# Side-chain edits in a nanobody against RsfS

The target is the ribosomal silencing factor RsfS from Thermotogota.

Target sequence: MRDVLEELRLLLKLMREKEAIDPVVLDMRKTPLPTDYFVIVTANSQIHMGALRDAIVEFFESNGHPLIYFDKGTNYDWLLIDAGDIVVHVFTQRGREFYDLEGLWETTAVRLD

Starting nanobody, numbered sequentially along the chain: QVQLVESGGALVQPGGSLRLSCAASGFTSRISIDRWYRQAPGKEREWVAYIHSDSGYTSYEDSVKGRFTISRDDARNTVYLQMNSLKPEDTAVYYCAKLELSRRYKLDPSWGQGTQVTVSS

The predicted pose of the binder on its target:
């Protein structure tokens, strides 16, 4: 049986090794959204965003965790990888400040350590 | 598709008041953030205030706290920015934005055309 918290820990380790900035995990289970966790990170460039997206996609696929969807390309301030019960959001710093996804969910989501 | 129309921008003297309106149509999401931004000539667009559609939670940029108030009229699909004690530094084009929660957990921004506020003696 897959342990989602252990998978999140390993995903966070990978993202730190790939130099993702300021990772945050939100427990979304009390929100109206049909997912359990958001993972939010910052990339230092659009090229770095693409590299992080590719590494995250490979992480889930190599662990037998099917993906529902992921954004392709590198000309965005926000890339998304939807793994079902985990959704990963990769932002530029500009995008993270503009969209303020953490603020949107502040009252209903629970930030994990 | 969401359409946003701002109104209420004008020329006023320092210390004066204005109320900006942002009428929305065509939106589809029940979860959104309505925001006001402003852009002075030669400067980057900066955040001013926002209001969450579901909770009514509001937040303000420090330089406008106590002077500006954001509000919504849900029946008219209109967001307001009440601006009191206006200063020359408030001179800018004011834009409203609606960041709608859309498919795949993203927020899709829609922008108005802007309304000019000029504060000068």
């Amino acid at each position: 049986m897959r342990d989602v918290l252990e998978e999140l820990r390993l995903l966070l380790k990978l993202m730190r090794e790939k130099e993702a900035i300021d990772p945050v995990v939100l427990d979304m289970r009390k929100t109206p959204l049909p997912t359990d966790y958001f993972v939010i990170v910052t990339a230092n460039s659009q090229i770095h965003m693409g590299a992080l997206r590719d590494a995250i996609v490979e992480f889930f696929e190599s662990n037998g965790h099917p993906l529902i969807y992921f954004d392709k390309g590198t000309n965005y301030d926000w890339l998304l990888i939807d793994a079902g019960d985990i959704v990963v959001h990769v932002f530029t710093q500009r995008g993270r400040e503009f969209y303020d996804l953490e603020g949107l969910w502040e009252t209903t989501a629970v930030r994990l350590d | 598709q969401v359409q946003l129309v701002e109104s209420g921008g004008a020329l006023v003297q320092p210390g004066g008041s204005l109320r900006l309106s942002c009428a929305a149509s065509g939106f589809t999401s029940r979860i959104s953030i309505d925001r006001w931004y402003r852009q002075a000539p030669g400067k980057e667009r900066e955040w001013v205030a926002y209001i969450h559609s579901d909770s009514g939670y509001t937040s303000y940029e420090d330089s406008v706290k106590g002077r500006f108030t954001i509000s919504r009229d849900d029946a008219r699909n209109t967001v307001y920015l009440q601006m009191n004690s206006l200063k020359p530094e408030d001179t800018a084009v004011y834009y409203c934005a609606k960041l709608e929660l859309s498919r795949r957990y993203k927020l899709d921004p829609s922008w108005g055309q802007g309304t000019q506020v000029t504060v000068s003696s």

Every structure and binding effect described here is computed, not measured.

## 1. Tyr57 to His

The first mutant changes Tyr57 to His in the binder's CDR2, where the tyrosine makes no lasting contact with the target. The edit is predicted to boost binding, and this mutant becomes the current lead.

His57 hydrogen-bonds to target Glu106 and rests against both Glu106 and Thr107, while binder Ile31 gains a contact with target Trp105. The smaller ring may fit this polar patch more easily than tyrosine does.

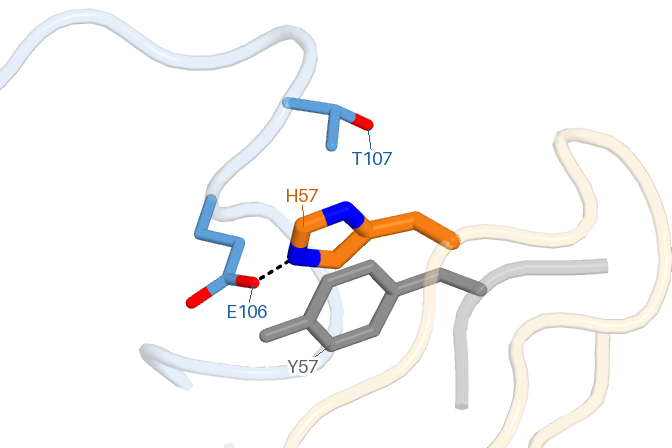
Tyr57 to His beside target Glu106 and Thr107, with the old side chain gray, the new one orange and target residues blue. Dashes in these pictures mark polar contacts in a single prediction; only those that persist from model to model count as bonds in the text.

## 2. Leu101 to Tyr and Arg104 to Asn

Two CDR3 edits come together: Leu101 to Tyr and Arg104 to Asn. In the current lead, the leucine touches target Trp105 and the arginine lies against target Tyr69. The calculation disfavors the pair, and neither edit is kept.

The mutant cannot be placed reliably on the target, so its contacts are unknown. Crowding by the tyrosine or the shorter reach of asparagine could be responsible.

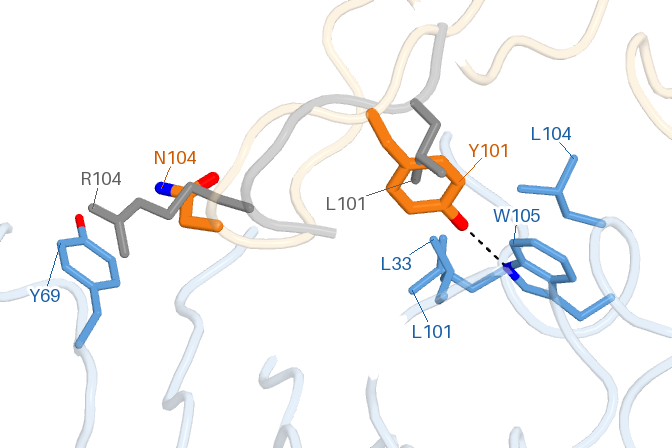
Binder Leu101 to Tyr and Arg104 to Asn, with target Leu33, Tyr69, Leu101, Leu104 and Trp105.

## 3. His57 to Lys and Leu107 to Phe

This mutant changes binder His57 to Lys, beside target Glu106 and Thr107, and CDR3 Leu107 to Phe, among target Trp78, Tyr99 and Leu104. Together the edits are predicted to diminish binding, so the current lead stands.

Lys57 forms a salt bridge with Glu106 but gives up the histidine's packing. Phe107 keeps Trp78 and Leu104 while trading Tyr99 for target Leu101. The larger ring may fit this hydrophobic site poorly, although either edit could carry the cost. A new salt bridge does not guarantee a better design.

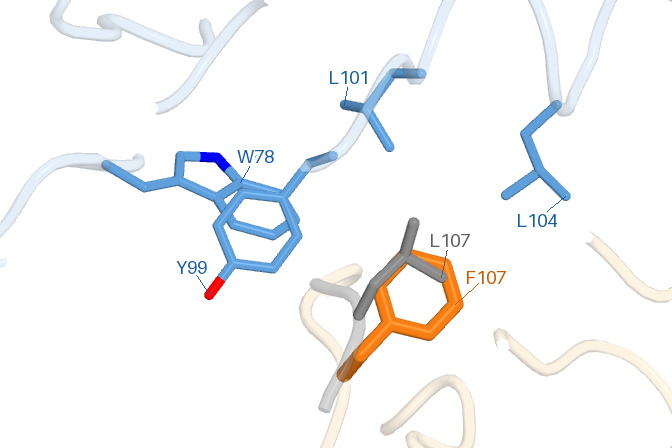
Leu107 to Phe among target Trp78, Tyr99, Leu101 and Leu104.

## 4. Arg104 to Ser

Here the only edit is Arg104 to Ser, at the CDR3 position that leans on target Tyr69. It is disfavored by the calculation and set aside.

No dependable bound structure emerges. Arginine can lay its long chain and flat guanidinium group along an aromatic ring, and serine is probably too short to substitute. The same reasoning fits the earlier mutant carrying asparagine here.

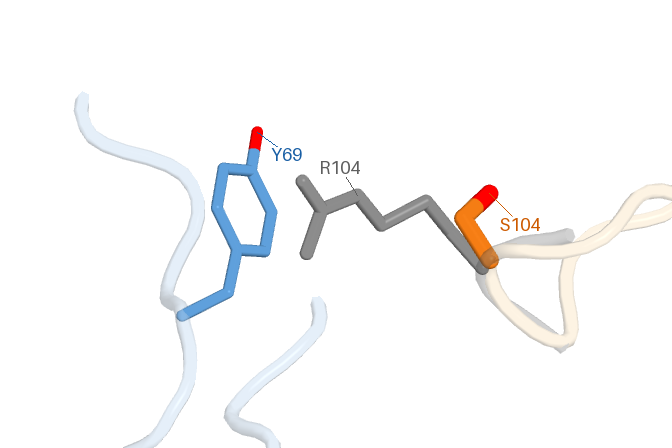
Arg104 to Ser next to target Tyr69.

## 5. Tyr50 to Leu

In CDR2, Tyr50 to Leu replaces a ring that only grazes target Asp100 and Glu106. Predicted binding is essentially unchanged, and the current lead keeps its tyrosine.

Leu50 makes just a glancing contact with Asp100. Neither side chain engages the target much in this setting, which likely explains the tolerance.

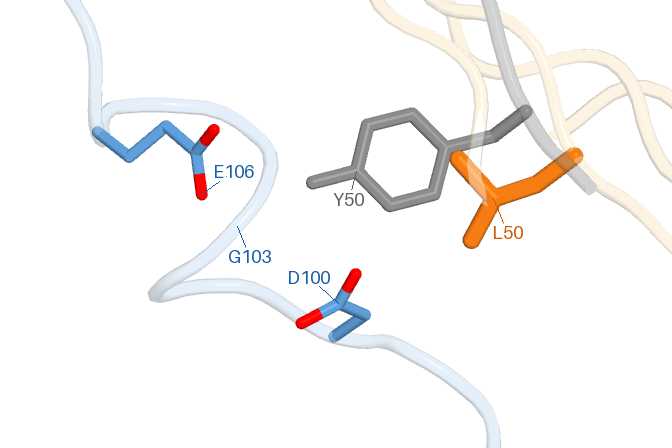
Tyr50 to Leu near target Asp100, Gly103 and Glu106.

## 6. Pro109 to Phe

The edit Pro109 to Phe alters a CDR3 residue that sits against target Phe98 and Tyr99. It is predicted to diminish binding and is not carried forward.

The modelled complex is too uncertain to show new contacts. Proline is compact and restricts the backbone, so phenylalanine may loosen the loop or crowd the target's two rings.

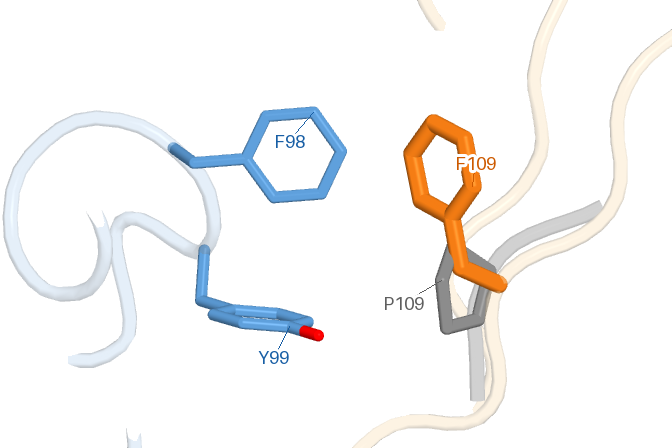
Pro109 to Phe beside target Phe98 and Tyr99.

## 7. His52 to Gln and Ser55 to Arg

This mutant pairs His52 to Gln with Ser55 to Arg in CDR2. The histidine hydrogen-bonds to the backbone of target Gly103 and touches Leu104, while the serine scarcely reaches target Thr107. The calculation shows no real preference, and the current lead is retained.

Gln52 preserves the histidine's contacts and adds a hydrogen bond to the Leu104 backbone, and Arg55 meets target Thr108. The cost of ordering and desolvating flexible polar side chains may offset these additions.

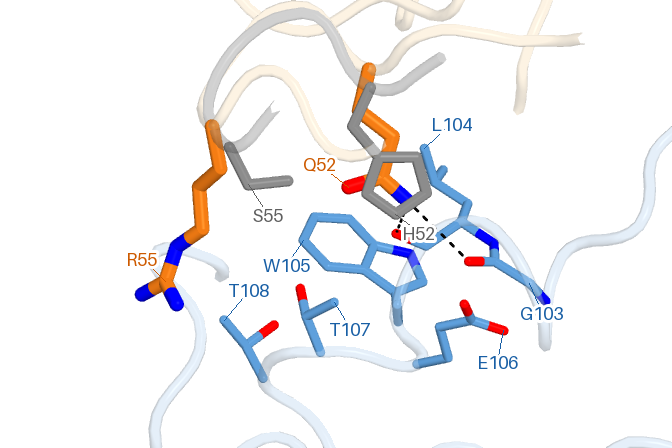
His52 to Gln and Ser55 to Arg, with target residues Gly103 through Thr108.

## 8. Leu107 to Ile

Leu107 to Ile moves a methyl branch in the CDR3 side chain nestled against target Trp78, Tyr99 and Leu104. The calculation disfavors this mutant, so leucine stays.

Ile107 retains all those neighbors and also reaches target Leu101, so the contacts do not explain the result. Branching nearer the backbone might strain the loop.

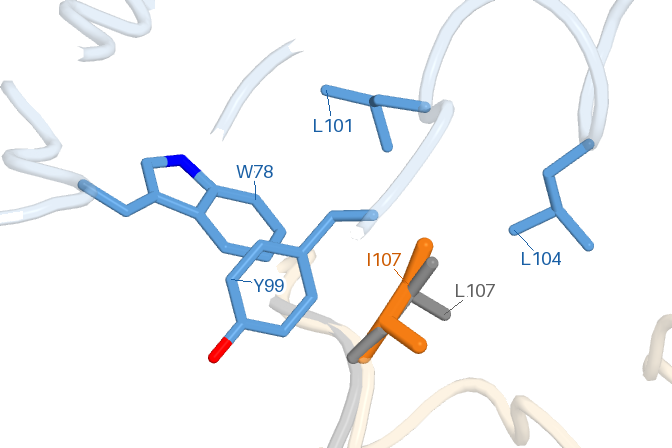
Leu107 to Ile among target Trp78, Tyr99, Leu101 and Leu104.

## 9. Leu99 to Ile and Lys106 to Leu

The CDR3 edits Leu99 to Ile and Lys106 to Leu are made together. Binder Leu99 touches target Tyr99. Binder Lys106 forms a salt bridge with target Asp71, hydrogen-bonds to the Trp78 backbone and lies along Trp78 and Leu80. The pair is predicted to diminish binding sharply and is dropped.

The mutant has no reliable placement. Leucine cannot reproduce the lysine's polar interactions, and isoleucine changes the shape at position 99, but this mutant cannot separate the two effects.

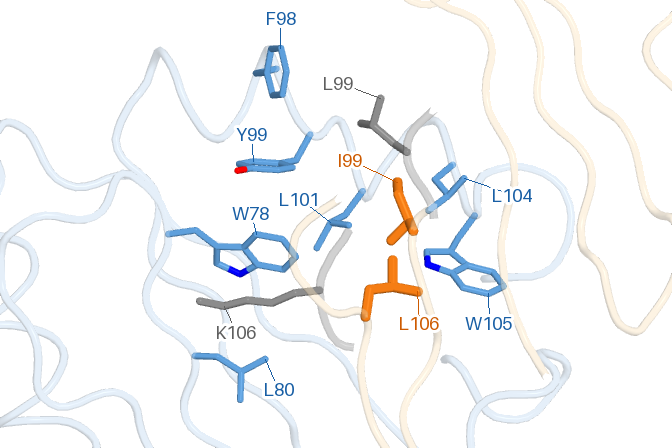
Lys106 to Leu and Leu99 to Ile, with target residues including Trp78, Leu80, Phe98 and Tyr99.

## 10. Tyr105 to Ala

Next comes Tyr105 to Ala in CDR3. The tyrosine contacts target Leu33, Pro34, Thr35, Phe38, Leu80 and Val87, and hydrogen-bonds to the Pro34 backbone. The mutant is strongly disfavored by the calculation, and Tyr105 remains.

No trustworthy binding arrangement is found. A methyl group cannot fill this largely hydrophobic pocket or supply the hydrogen bond, which suggests that the tyrosine serves as an anchor.

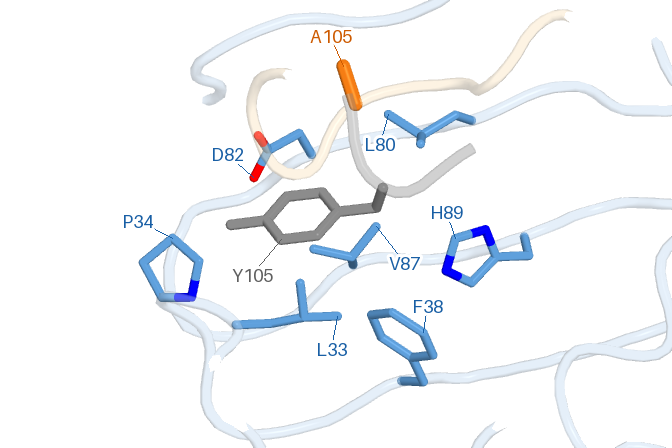
Tyr105 to Ala, with target Leu33, Pro34, Phe38, Leu80, Asp82, Val87 and His89.

## 11. His52 to Tyr

His52 to Tyr returns to the CDR2 residue that touches target Leu104 and hydrogen-bonds to the Gly103 backbone. The calculation favors this edit, which joins His57 in the current lead.

Tyr52 hydrogen-bonds to target Asp100 and spreads over Asp100, Gly103 and Leu104, although binder Tyr37 loses its contact with target Phe98. A broad ring tipped with a hydroxyl seems to suit this partly polar, partly hydrophobic surface better than histidine or glutamine does.

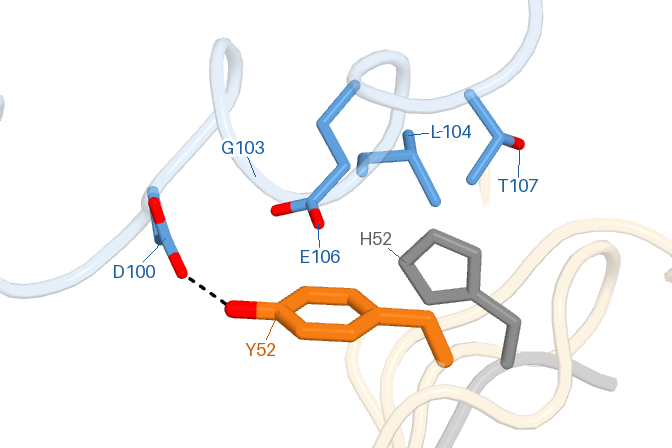
His52 to Tyr, with target Asp100, Gly103, Leu104, Glu106 and Thr107.

## 12. Ile31 to Phe

In CDR1, Ile31 to Phe enlarges a side chain that now rests on target Leu104 and Trp105. Computed binding stays about level, and the edit is not adopted.

Phe31 keeps Trp105 but exchanges Leu104 for target Pro32. One hydrophobic contact appears to stand in for the other.

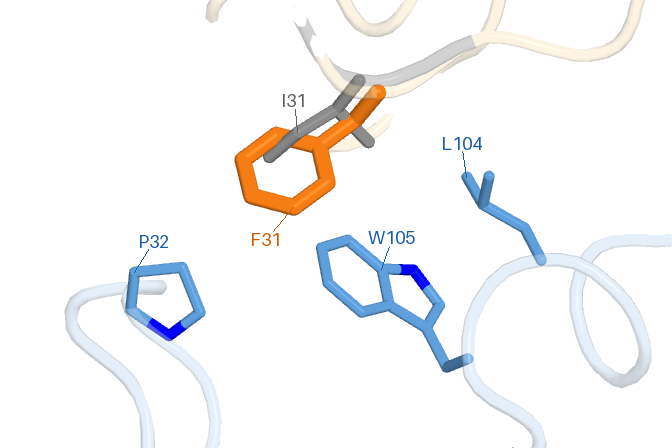
Ile31 to Phe near target Pro32, Leu104 and Trp105.

## 13. Asp54 to Leu

The CDR2 edit Asp54 to Leu replaces an acidic residue that only brushes target Leu104, Thr107 and Thr108. It is predicted to boost binding, and the mutant takes over as the current lead.

Leu54 settles against target Leu104 and Trp105. A nonpolar side chain can probably cover these residues without the penalty of stripping water from a carboxylate.

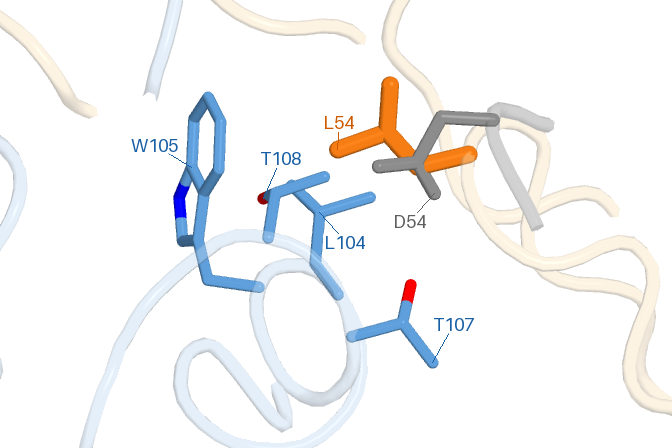
Asp54 to Leu, with target Leu104, Trp105, Thr107 and Thr108.

## 14. Leu99 to Val and Lys106 to Trp

This mutant combines Leu99 to Val with Lys106 to Trp in CDR3. The leucine now touches target Phe98 and Tyr99, and the lysine still engages target Asp71, Trp78 and Leu80. The calculation disfavors the combination by a wide margin, leaving the current lead in place.

How the mutant would sit on the target is unresolved. Valine shortens the reach toward the aromatic pair, while tryptophan removes a charge and adds bulk. Either could account for the loss.

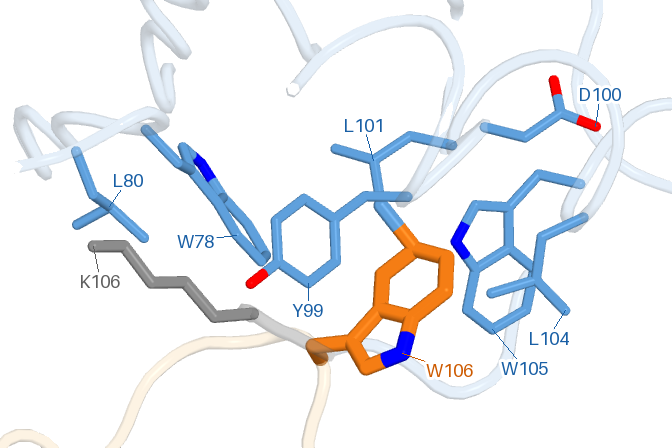
Lys106 to Trp, with target residues including Trp78, Leu80, Tyr99 and Leu104.

## 15. Arg35 to Gly and His57 to Ser

Arg35 to Gly in CDR1 accompanies His57 to Ser in CDR2. The arginine hydrogen-bonds to the backbone of target Phe98, and the histidine to target Glu106. The mutant is favored by the calculation, and both edits pass into the current lead.

Neither new residue holds a steady contact with the target. Instead, binder Tyr37 regains Phe98, while binder Tyr50 takes over the hydrogen bond to the Phe98 backbone and lies against target Asp100. Removing the arginine may make room for these tyrosines, but neither edit is tested alone, so the credit belongs to the pair.

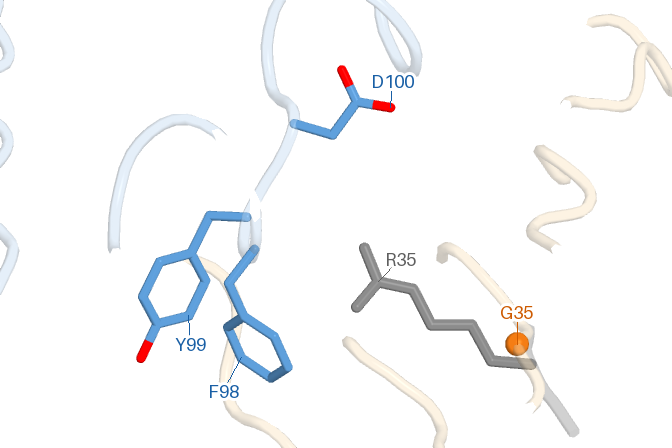
Arg35 to Gly near target Phe98, Tyr99 and Asp100.

## 16. Leu99 to Ile

Leu99 to Ile is now made by itself, at the CDR3 position facing target Phe98 and Tyr99. It is predicted to diminish binding greatly, and leucine is retained.

The calculation yields no convincing complex. Isoleucine and valine both branch at the beta carbon, a shape that may disturb the base of CDR3. Because this edit alone is so costly, the earlier double mutants do not establish how much binder Lys106 matters.

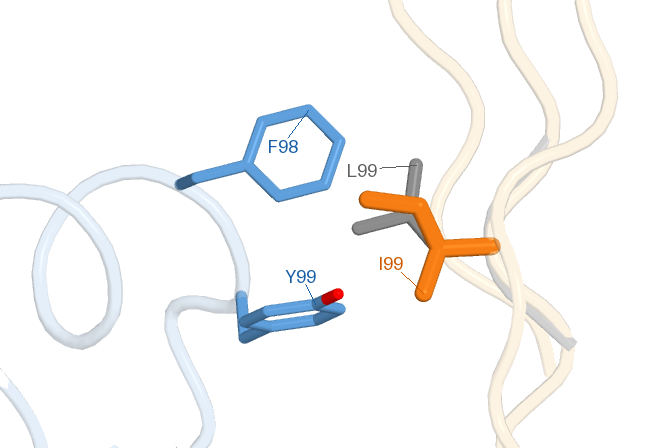
Leu99 to Ile, laid onto the earlier design's pose, beside target Phe98 and Tyr99.

## 17. Tyr52 to Pro

Tyr52 to Pro replaces the CDR2 ring that hydrogen-bonds to target Asp100 and covers Asp100, Gly103 and Leu104. The calculation heavily disfavors the edit, and it is not kept.

Pro52 touches only Leu104. Binder Tyr50 shifts its hydrogen bond from the target's Phe98 backbone to Asp100, binder Leu107 loses target Leu101, and the binder's own Leu101 picks up target Trp105. Losing the aromatic ring, perhaps compounded by proline's backbone constraint, appears to unsettle the surrounding interface.

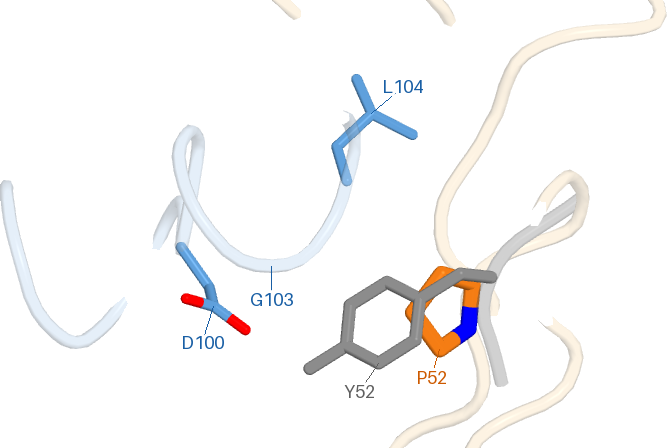
Tyr52 to Pro beside target Asp100, Gly103 and Leu104.

## The final design and what RsfS wants from a binder

The best design overall is mutant 15, which the calculation favors far above the starting nanobody. It carries Arg35 to Gly, His52 to Tyr, Asp54 to Leu and Tyr57 to Ser (by way of histidine), and its interface is predicted with confidence.

Final sequence: QVQLVESGGALVQPGGSLRLSCAASGFTSRISIDGWYRQAPGKEREWVAYIYSLSGSTSYEDSVKGRFTISRDDARNTVYLQMNSLKPEDTAVYYCAKLELSRRYKLDPSWGQGTQVTVSS

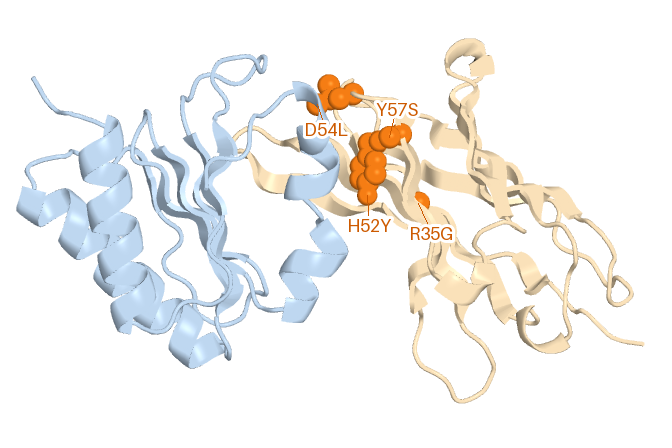
The whole final complex, with the target pale blue, the binder pale orange and side chains that differ from the start as orange spheres.

The predictions favor keeping CDR3 intact. Binder Tyr105 supplies a large ring for the pocket around target Pro34, Phe38 and Leu80. Binder positions 99 and 107 prefer leucine against the target's aromatic residues, Arg104 provides the length to reach target Tyr69, and compact Pro109 fits beside target Phe98. Binder Lys106 is worth retaining for its modelled salt bridge to target Asp71, although its contribution is never isolated.

Outside CDR3, the predictions favor covering the target's stretch from Phe98 to Trp105. Binder Tyr52 offers a ring and a hydrogen bond to target Asp100, while nonpolar Ile31, Ile33 and Leu54 of the binder together cover target Leu104 and Trp105. Small residues at binder positions 35 and 57 are favored as a pair, with Tyr50 and the framework residues Tyr37 and Trp111 gathered around target Phe98.

The changes to avoid in the binder, by these predictions, are beta-branching at 99 or 107, shortening at 104 or 105, a bulky ring at 109 and proline at 52. Extra contacts alone do not ensure better predicted binding, which seems to depend more on how well each side chain fits its site.